Antibody variants against a GIY-YIG domain-containing protein

The target is a GIY-YIG domain-containing protein from Gammaproteobacteria: MNADKPWFIYLLRCADNSLYAGVTTDISRRLLEHNTCNVKGAKYTRVRRPVTLAYAEPANTRQQACQREYQIRKLSKTKKEQLVNSYIKTQL

The starting antibody Fv, numbered sequentially along each chain, is: VH: QVQLVQSGAEVKKPGSSVKVSCKASGYDFVGISISWVRQAPGQGLEYLGYIYPRQDYINYNEKFKGRVTITADKSTSTAYMELSSLRSEDTAVYYCARVGDFLTMTLAMDVWGQGTMVTVSS VL: DVVMTQSPLSLPVTLGQPASISCRSSQSLLNVYGVNALNWFQQRPGQSPRRLIYKASNRASGVPDRFSGSGSGTDFTLKISRVEAEDVGVYYCMQGTPESDTFGQGTKLEIK

A model of the two together, with the target as the first chain:
């Protein structure tokens, strides 16, 4: 197991086309929880399933990830979509 | 359009350090990671690490942890890799490559620099 | 760490004939999204590597359709349907995760 596991800040694309922000050390597990787990998921995403990963970035510490999550949550929808679009372009 | 241009070849003595630069253009540098890979003469590719510039998040190959330092200068869109305590087996071409996708946990090096030959000889 | 094993390591091929390169990982590369974190690169003599295939089967932009990737989990294959002179070089598979990137040993393709 690698000792340098990052924290991730992420955006989920919800079924109503909205974006949900969160942090985790394990995106795969967290996405599964959002889509399937009524206890560990979130109220916002539970009623807007299915959700898919739309954006992610790594951070060194939980504190840095939470600070970045806060910054992203304050962005307008237009600015969040700009993050998503620039991220998608790098995958193609 | 998208380009990674590396610094020129270096000849170094054992025990010294080398710092290779990788200047990016044609895309949003801070939002996309840069990876470093080397190739000794006649050998395969070996991963060194990557940096995500926006957060200065760095992942190092454990084999090189303690000898390699990866940094980025956001104002010049340039990534750097410094390898210290050089030995003859560090003679290699050093590449930078752009790395995009964390969405599906699938890193893919889609654009590569031209390479920088580092020769370590006494 | 994930170990990537390629075979063969040397592949002499008659011009115009098909070629096939195998890559095996010590752990499954199939994630919960149904995506395999497996890439193929080509390195022509004297050049930087270039990406051929990502996510096991997707051809990168500008890669001829004679190149195809297949496989899932631990076993993957790169195929060239009809080898051309420009295909001479070394081919690498790579698993890519945020924690570790690991290359196969490379397969040297030569025209015999």
């Amino acid at each position: 197991m690698n000792a340098d596991k990052p924290w991730f800040i992420y955006l989920l694309r919800c079924a109503d086309n909205s974006l949900y922000a969160g942090v985790t050390t394990d995106i795969s597990r967290r996405l599964l929880e959002h889509n399937t787990c009524n206890v560990k998921g979130a109220k916002y995403t539970r009623v807007r399933r299915p959700v898919t990963l739309a954006y992610a970035e790594p951070a060194n510490t939980r504190q840095q990830a939470c600070q970045r999550e806060y910054q992203i949550r304050k962005l307008s929808k237009t600015k969040k979509e700009q993050l998503v679009n620039s991220y998608i372009k790098t995958q193609l | 359009q998208v380009q990674l241009v590396q610094s020129g070849a270096e000849v170094k003595k054992p025990g010294s350090s080398v710092k290779v630069s990788c200047k990016a253009s044609g895309y949003d540098f801070v939002g996309i990671s840069i990876s470093w890979v080397r190739q000794a003469p006649g050998q395969g590719l070996e991963y060194l690490g990557y940096i995500y510039p926006r957060q200065d998040y760095i992942n190092y190959n454990e084999k090189f942890k303690g000898r390699v330092t990866i940094t980025a200068d956001k104002s010049t869109s340039t990534a750097y890799m410094e390898l210290s305590s050089l030995r003859s087996e560090d003679t290699a071409v050093y590449y930078c490559a752009r790395v995009g996708d964390f969405l599906t946990m699938t890193l893919a090096m889609d654009v590569w620099g031209q390479g920088t030959m580092v020769t370590v000889s006494s | 760490d994930v170990v990537m094993t390629q075979s063969p390591l040397s592949l002499p091929v008659t011009l115009g004939q098909p070629a096939s390169i195998s890559c095996r990982s010590s752990q499954s590369l199939l994630n919960v999204y149904g995506v395999n974190a497996l890439n193929w690169f080509q390195q022509r003599p004297g050049q930087s590597p270039r990406r051929l295939i990502y996510k096991a089967s997707n051809r990168a932009s500008g890669v001829p359709d004679r190149f195809s990737g297949s496989g899932s989990g631990t076993d993957f294959t790169l195929k060239i349907s009809r080898v051309e002179a420009e295909d001479v070089g070394v081919y690498y598979c790579m698993q890519g995760t945020p924690e570790s990137d690991t290359f196969g040993q490379g397969t040297k393709l030569e025209i015999k």

All structures and outcomes here reflect a computed view of the interface, and none is a laboratory measurement.

The first step, heavy-chain Q55W in CDR-H2, leaves the prediction essentially unchanged. Neither version settles into a reliable position on the target, so there are no contacts to compare. The starting design remains the template, the best design so far, on which the next swap is made.

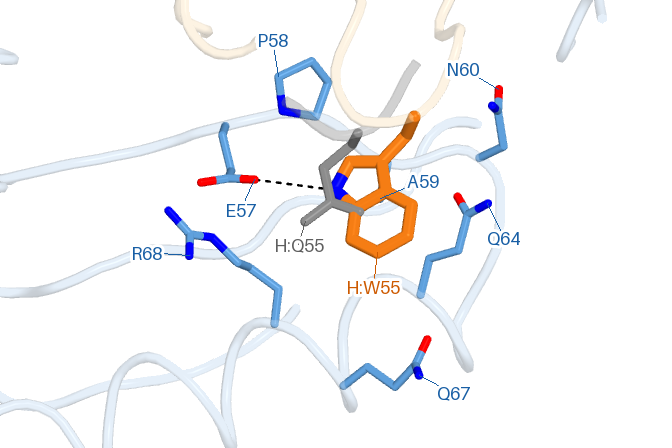
Heavy-chain Q55W near target Glu57, Pro58 and Asn60, with the old side chain gray, the new one orange and target residues blue. Only one of the repeated predictions is pictured each time, with dashes for its possible hydrogen bonds; the text follows the consensus of the predictions, so the two can differ.

Pairing heavy-chain I32H in CDR-H1 with R54L in CDR-H2 gives a predicted loss. The antibody's placement is still uncertain, so contacts cannot explain the result.

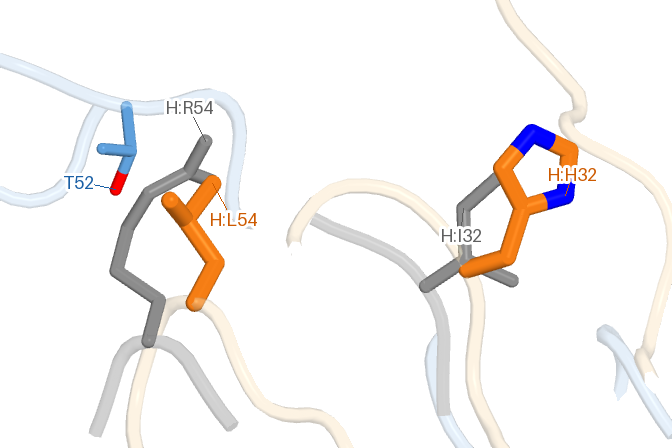
Heavy-chain I32H and R54L with target Thr52, the old binder laid onto the new pose.

Heavy-chain D101L in CDR-H3 brings a large predicted gain. The complex now has a well-defined arrangement, in which Leu101 grazes target Tyr87, Thr90 and Gln91. Since these contacts are light, the benefit may come partly from removing a charge that is costly to bury. This variant becomes the template.

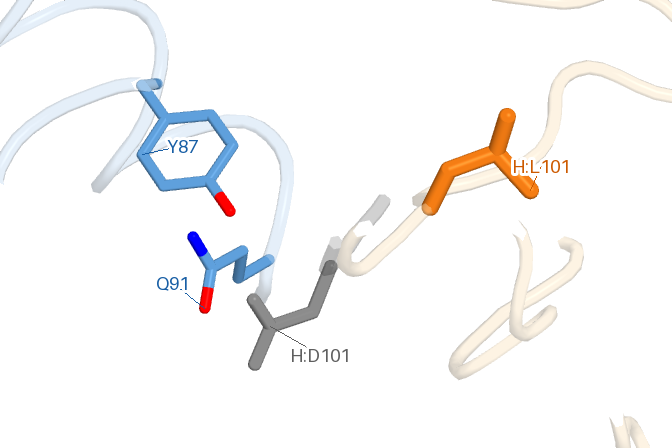
Heavy-chain D101L beside target Tyr87 and Gln91.

A large predicted loss follows heavy-chain Y57D in CDR-H2. Tyr57 lies against target Pro6, Pro58, Ala59 and Asn60, whereas the aspartate variant cannot be placed reliably. An aromatic ring suits a proline-rich surface, which a short, charged side chain probably cannot cover.

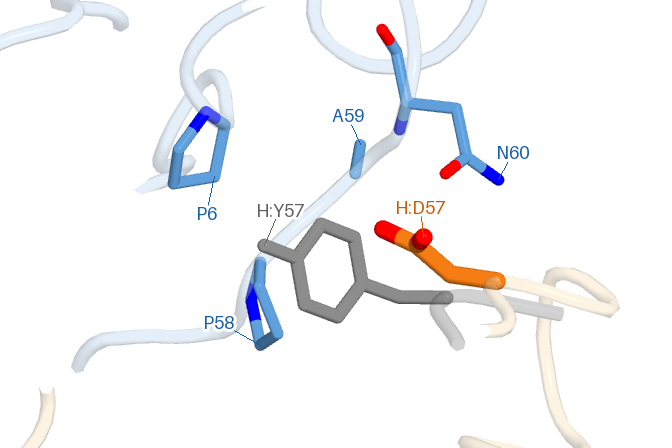
Heavy-chain Y57D laid onto the earlier design's pose, with target Pro6, Pro58, Ala59 and Asn60.

Heavy-chain Q55T and G100I together yield a large predicted gain. Gln55 hydrogen-bonds to target Glu57, shares a backbone hydrogen bond with Asn60 and rests on Pro58 and Ala59. Thr55 keeps the Ala59 contact and bonds to the Pro58 backbone. In CDR-H3, Ile100 sits against target Thr90, which glycine hardly reaches.

The antibody also shifts. Heavy-chain Leu101 gains a backbone hydrogen bond with target Tyr87, and heavy-chain Leu103 moves from target Phe8 and Ile27 to Leu53 and Ala54, while heavy-chain Phe102 leaves Leu53. Better seating of CDR-H3 may explain the gain, but neither swap can be credited alone. Both enter the template.

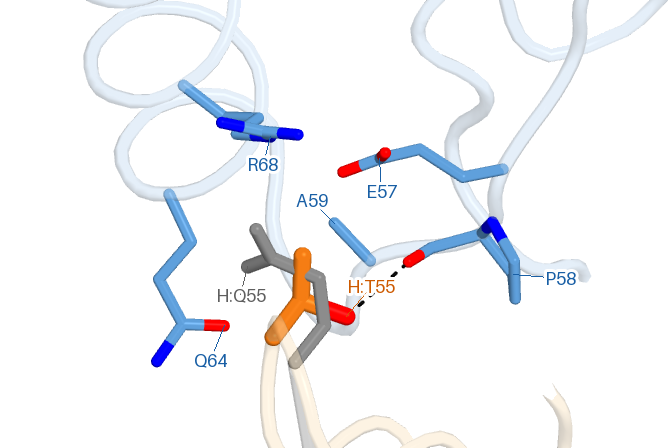
Heavy-chain Q55T with target Glu57, Pro58 and Ala59.

Combining heavy-chain R54V and Y57R produces a large predicted loss. Arg54 forms a salt bridge with target Glu57 and a hydrogen bond with Tyr55, although it also lies against the similarly charged Arg68. Val54 retains only the Arg68 contact. Arg57 keeps the tyrosine's packing partners and adds hydrogen bonds to target Asn60 and the Asp4 backbone. These additions apparently cannot offset the combined removal of the ring and the Arg54 bonds.

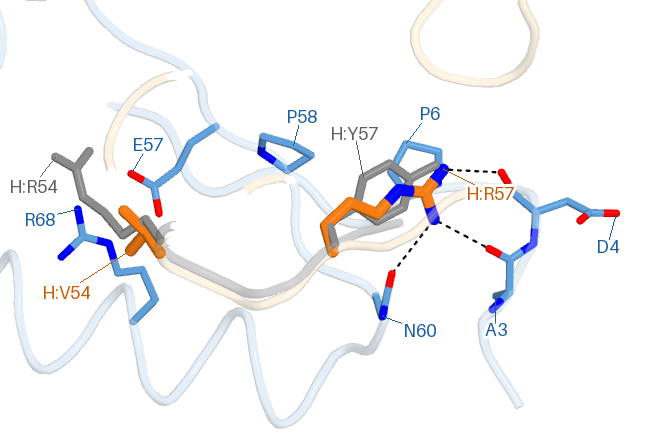
Heavy-chain R54V and Y57R among target Asp4, Pro6, Glu57, Asn60 and Arg68.

Heavy-chain L103V with light-chain P98F in CDR-L3 results in a predicted loss. Val103 preserves the contact with target Tyr87 and the backbone hydrogen bond with Gln91, but no longer reaches the strand residues Leu53, Ala54 and Tyr55. Phe98 meets target Phe8 as proline does, while light-chain Glu99 loses contact with target Pro6. Either swap could be responsible.

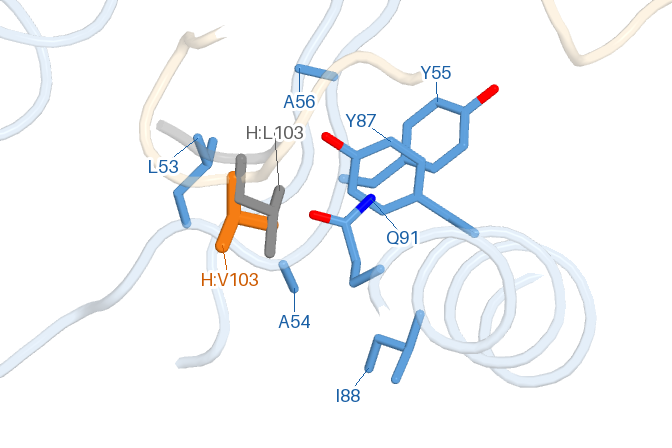
Heavy-chain L103V with target Leu53, Ala54, Tyr55, Tyr87 and Gln91.

In CDR-L1, light-chain V32D and Y33F give a predicted gain. Val32 only brushes target Ser28, whereas Asp32 rests against it and forms a hydrogen bond, despite the nearby negative charge of target Asp26. Phe33 keeps the tyrosine's Ser28 contact and adds target Ile27, a suitable partner for a nonpolar ring. Either interaction may help, and both swaps join the template.

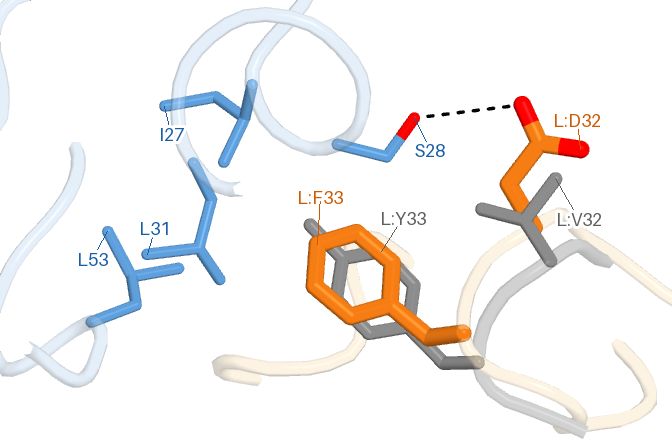
Light-chain V32D and Y33F beside target Ile27, Ser28 and Leu31.

Heavy-chain F102W in CDR-H3 leads to a predicted loss. Both rings lie against target Gln91, and light-chain Glu99 picks up a contact with target Lys5. The larger ring finds no new partner, but the contacts do not explain why it fares worse.

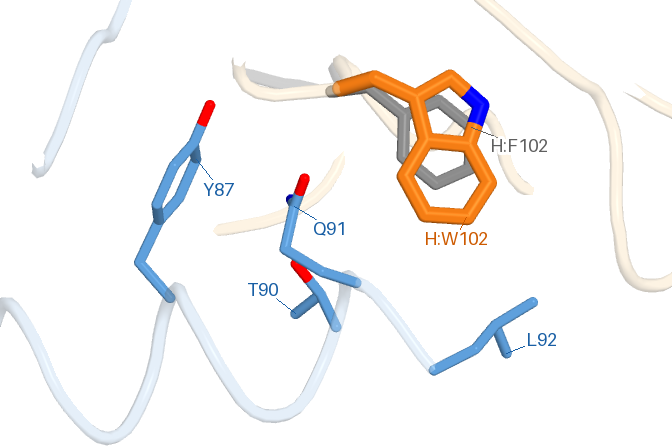
Heavy-chain F102W near target Tyr87, Thr90, Gln91 and Leu92.

With heavy-chain Y52R in CDR-H2, the predicted loss is large. Tyr52 hydrogen-bonds to target Tyr55 and Glu57 and lies over Glu57 and Pro58. Arg52 keeps much of this and forms a salt bridge with Glu57, but heavy-chain Arg54 loses its own. Heavy-chain Thr55 also leaves target Ala59, and heavy-chain Asp56 loses its backbone hydrogen bond with target Asn60. The two arginines may compete for one carboxylate and unsettle the loop.

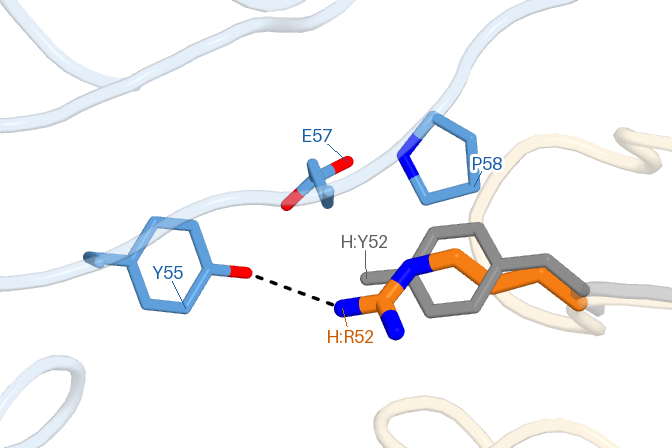
Heavy-chain Y52R with target Tyr55, Glu57 and Pro58.

Heavy-chain L101Q causes a large predicted loss. Leu101 touches target Ala56 and has backbone hydrogen bonds with Tyr87 and Gln91, of which glutamine keeps only the Gln91 bond. Heavy-chain Leu103 slips from target Leu53, Ala54 and Tyr87 back to Phe8 and Ile27. Since aspartate also fares poorly at position 101, a nonpolar side chain there appears to anchor the loop.

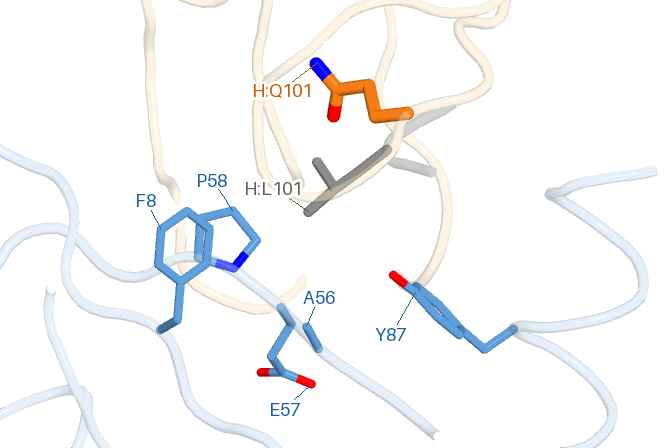
Heavy-chain L101Q near target Phe8, Ala56 and Tyr87.

The step combining heavy-chain I32Q with light-chain A37P in CDR-L1 shows a predicted loss. Ile32 sits against target Thr90, which glutamine only skims, and light-chain position 37 makes no lasting target contact in either form. Heavy-chain Leu101 loses its contact with target Ala56 and its bond with Tyr87, while heavy-chain Leu103 again moves to target Phe8 and Ile27. Either swap might disturb CDR-H3 indirectly.

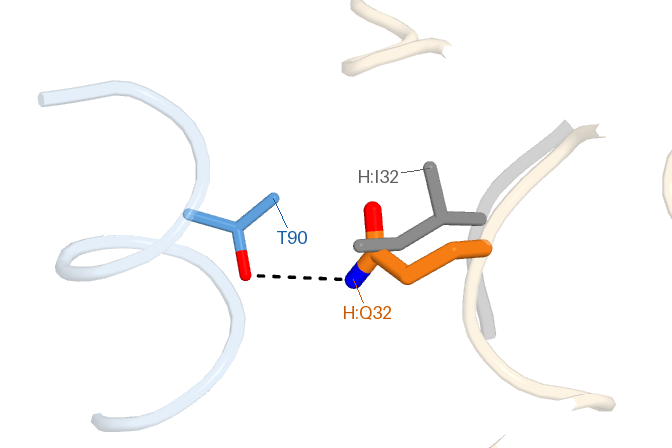
Heavy-chain I32Q beside target Thr90.

Light-chain Y54T, a framework swap, is neutral in the prediction, and the template keeps its tyrosine. The ring makes glancing contact with target Gln91 and Leu92, while threonine has no consistent partner, suggesting that this edge of the interface contributes little.

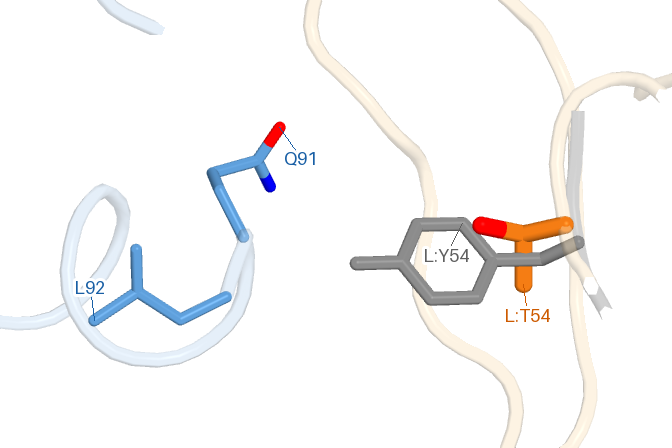
Light-chain Y54T with target Gln91 and Leu92.

Heavy-chain L103V with light-chain E99S makes no appreciable predicted difference, and neither is retained. Val103 again gives up target Leu53 and Ala54 while keeping Tyr87 and Gln91. Ser99 exchanges the glutamate's contact with target Pro6 for a faint one with Asp4. This hints that P98F contributes to the earlier loss with L103V, although the templates differ and serine could be compensating here.

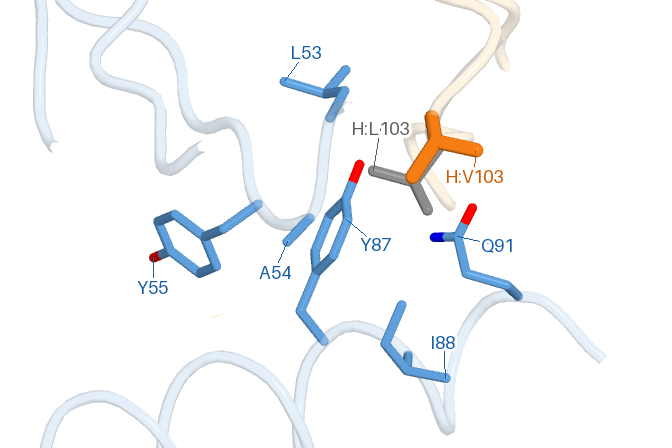
Heavy-chain L103V near target Leu53, Ala54, Tyr87 and Gln91.

Heavy-chain I32V and Y52E together incur a large predicted loss. The shorter Val32 scarcely reaches target Thr90. Glu52 still touches target Pro58, but forfeits the tyrosine's hydrogen bonds and puts a negative charge beside Glu57. Light-chain Phe33 also loses target Ile27. Charge repulsion is a plausible cause, though the swaps are not separated.

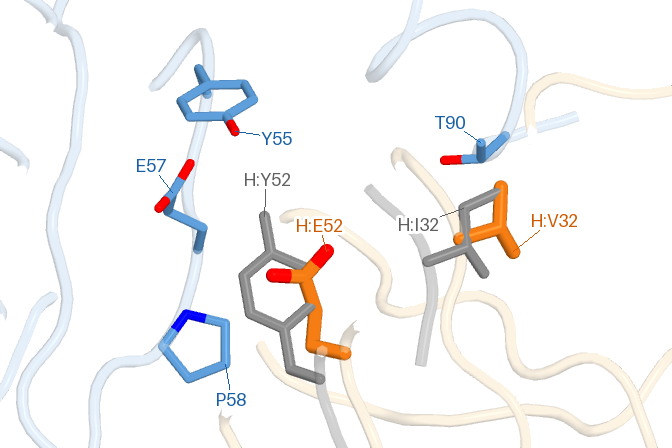
Heavy-chain I32V and Y52E with target Tyr55, Glu57, Pro58 and Thr90.

For heavy-chain I32E with light-chain T97S in CDR-L3, the outcome is a large predicted loss. Glu32 has only marginal contact with target Thr90, and heavy-chain Leu101 leaves target Ala56. Neither residue at light-chain position 97 consistently meets the target, so replacing isoleucine with a charged residue is the likelier, though unproven, cause.

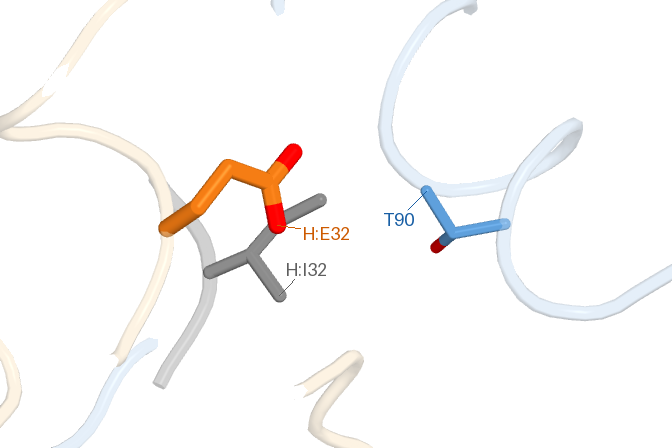
Heavy-chain I32E beside target Thr90.

The best design overall carries heavy-chain Q55T, G100I and D101L with light-chain V32D and Y33F, a large predicted gain over the start with a confidently modelled interface: VH: QVQLVQSGAEVKKPGSSVKVSCKASGYDFVGISISWVRQAPGQGLEYLGYIYPRTDYINYNEKFKGRVTITADKSTSTAYMELSSLRSEDTAVYYCARVILFLTMTLAMDVWGQGTMVTVSS VL: DVVMTQSPLSLPVTLGQPASISCRSSQSLLNDFGVNALNWFQQRPGQSPRRLIYKASNRASGVPDRFSGSGSGTDFTLKISRVEAEDVGVYYCMQGTPESDTFGQGTKLEIK

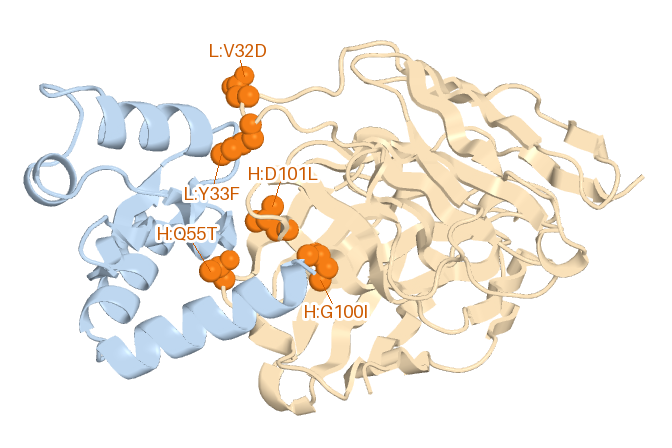
The whole final complex, with the target pale blue, the binder pale orange and side chains that differ from the start as orange spheres.

The predictions favor a nonpolar CDR-H3 spanning the target's Leu53 to Ala56 strand and the helix bearing Tyr87, Thr90 and Gln91. Heavy-chain Leu101 has the clearest support, and phenylalanine is preferred to tryptophan at 102. In CDR-H2, they favor Tyr52 bonding to target Tyr55 and Glu57, and Tyr57 covering target Pro6 and Pro58. Paired swaps lend less direct support to heavy-chain Arg54 for its salt bridge, Thr55 for its bond to the target backbone, and Ile32 and Ile100 against target Thr90. The same holds for light-chain Asp32 and Phe33, a hydrogen-bonding group and a nonpolar ring beside target Ser28 and Ile27. The predictions argue against charges at heavy-chain 52 and 57, and against polar or charged side chains at heavy-chain 101 and probably 32.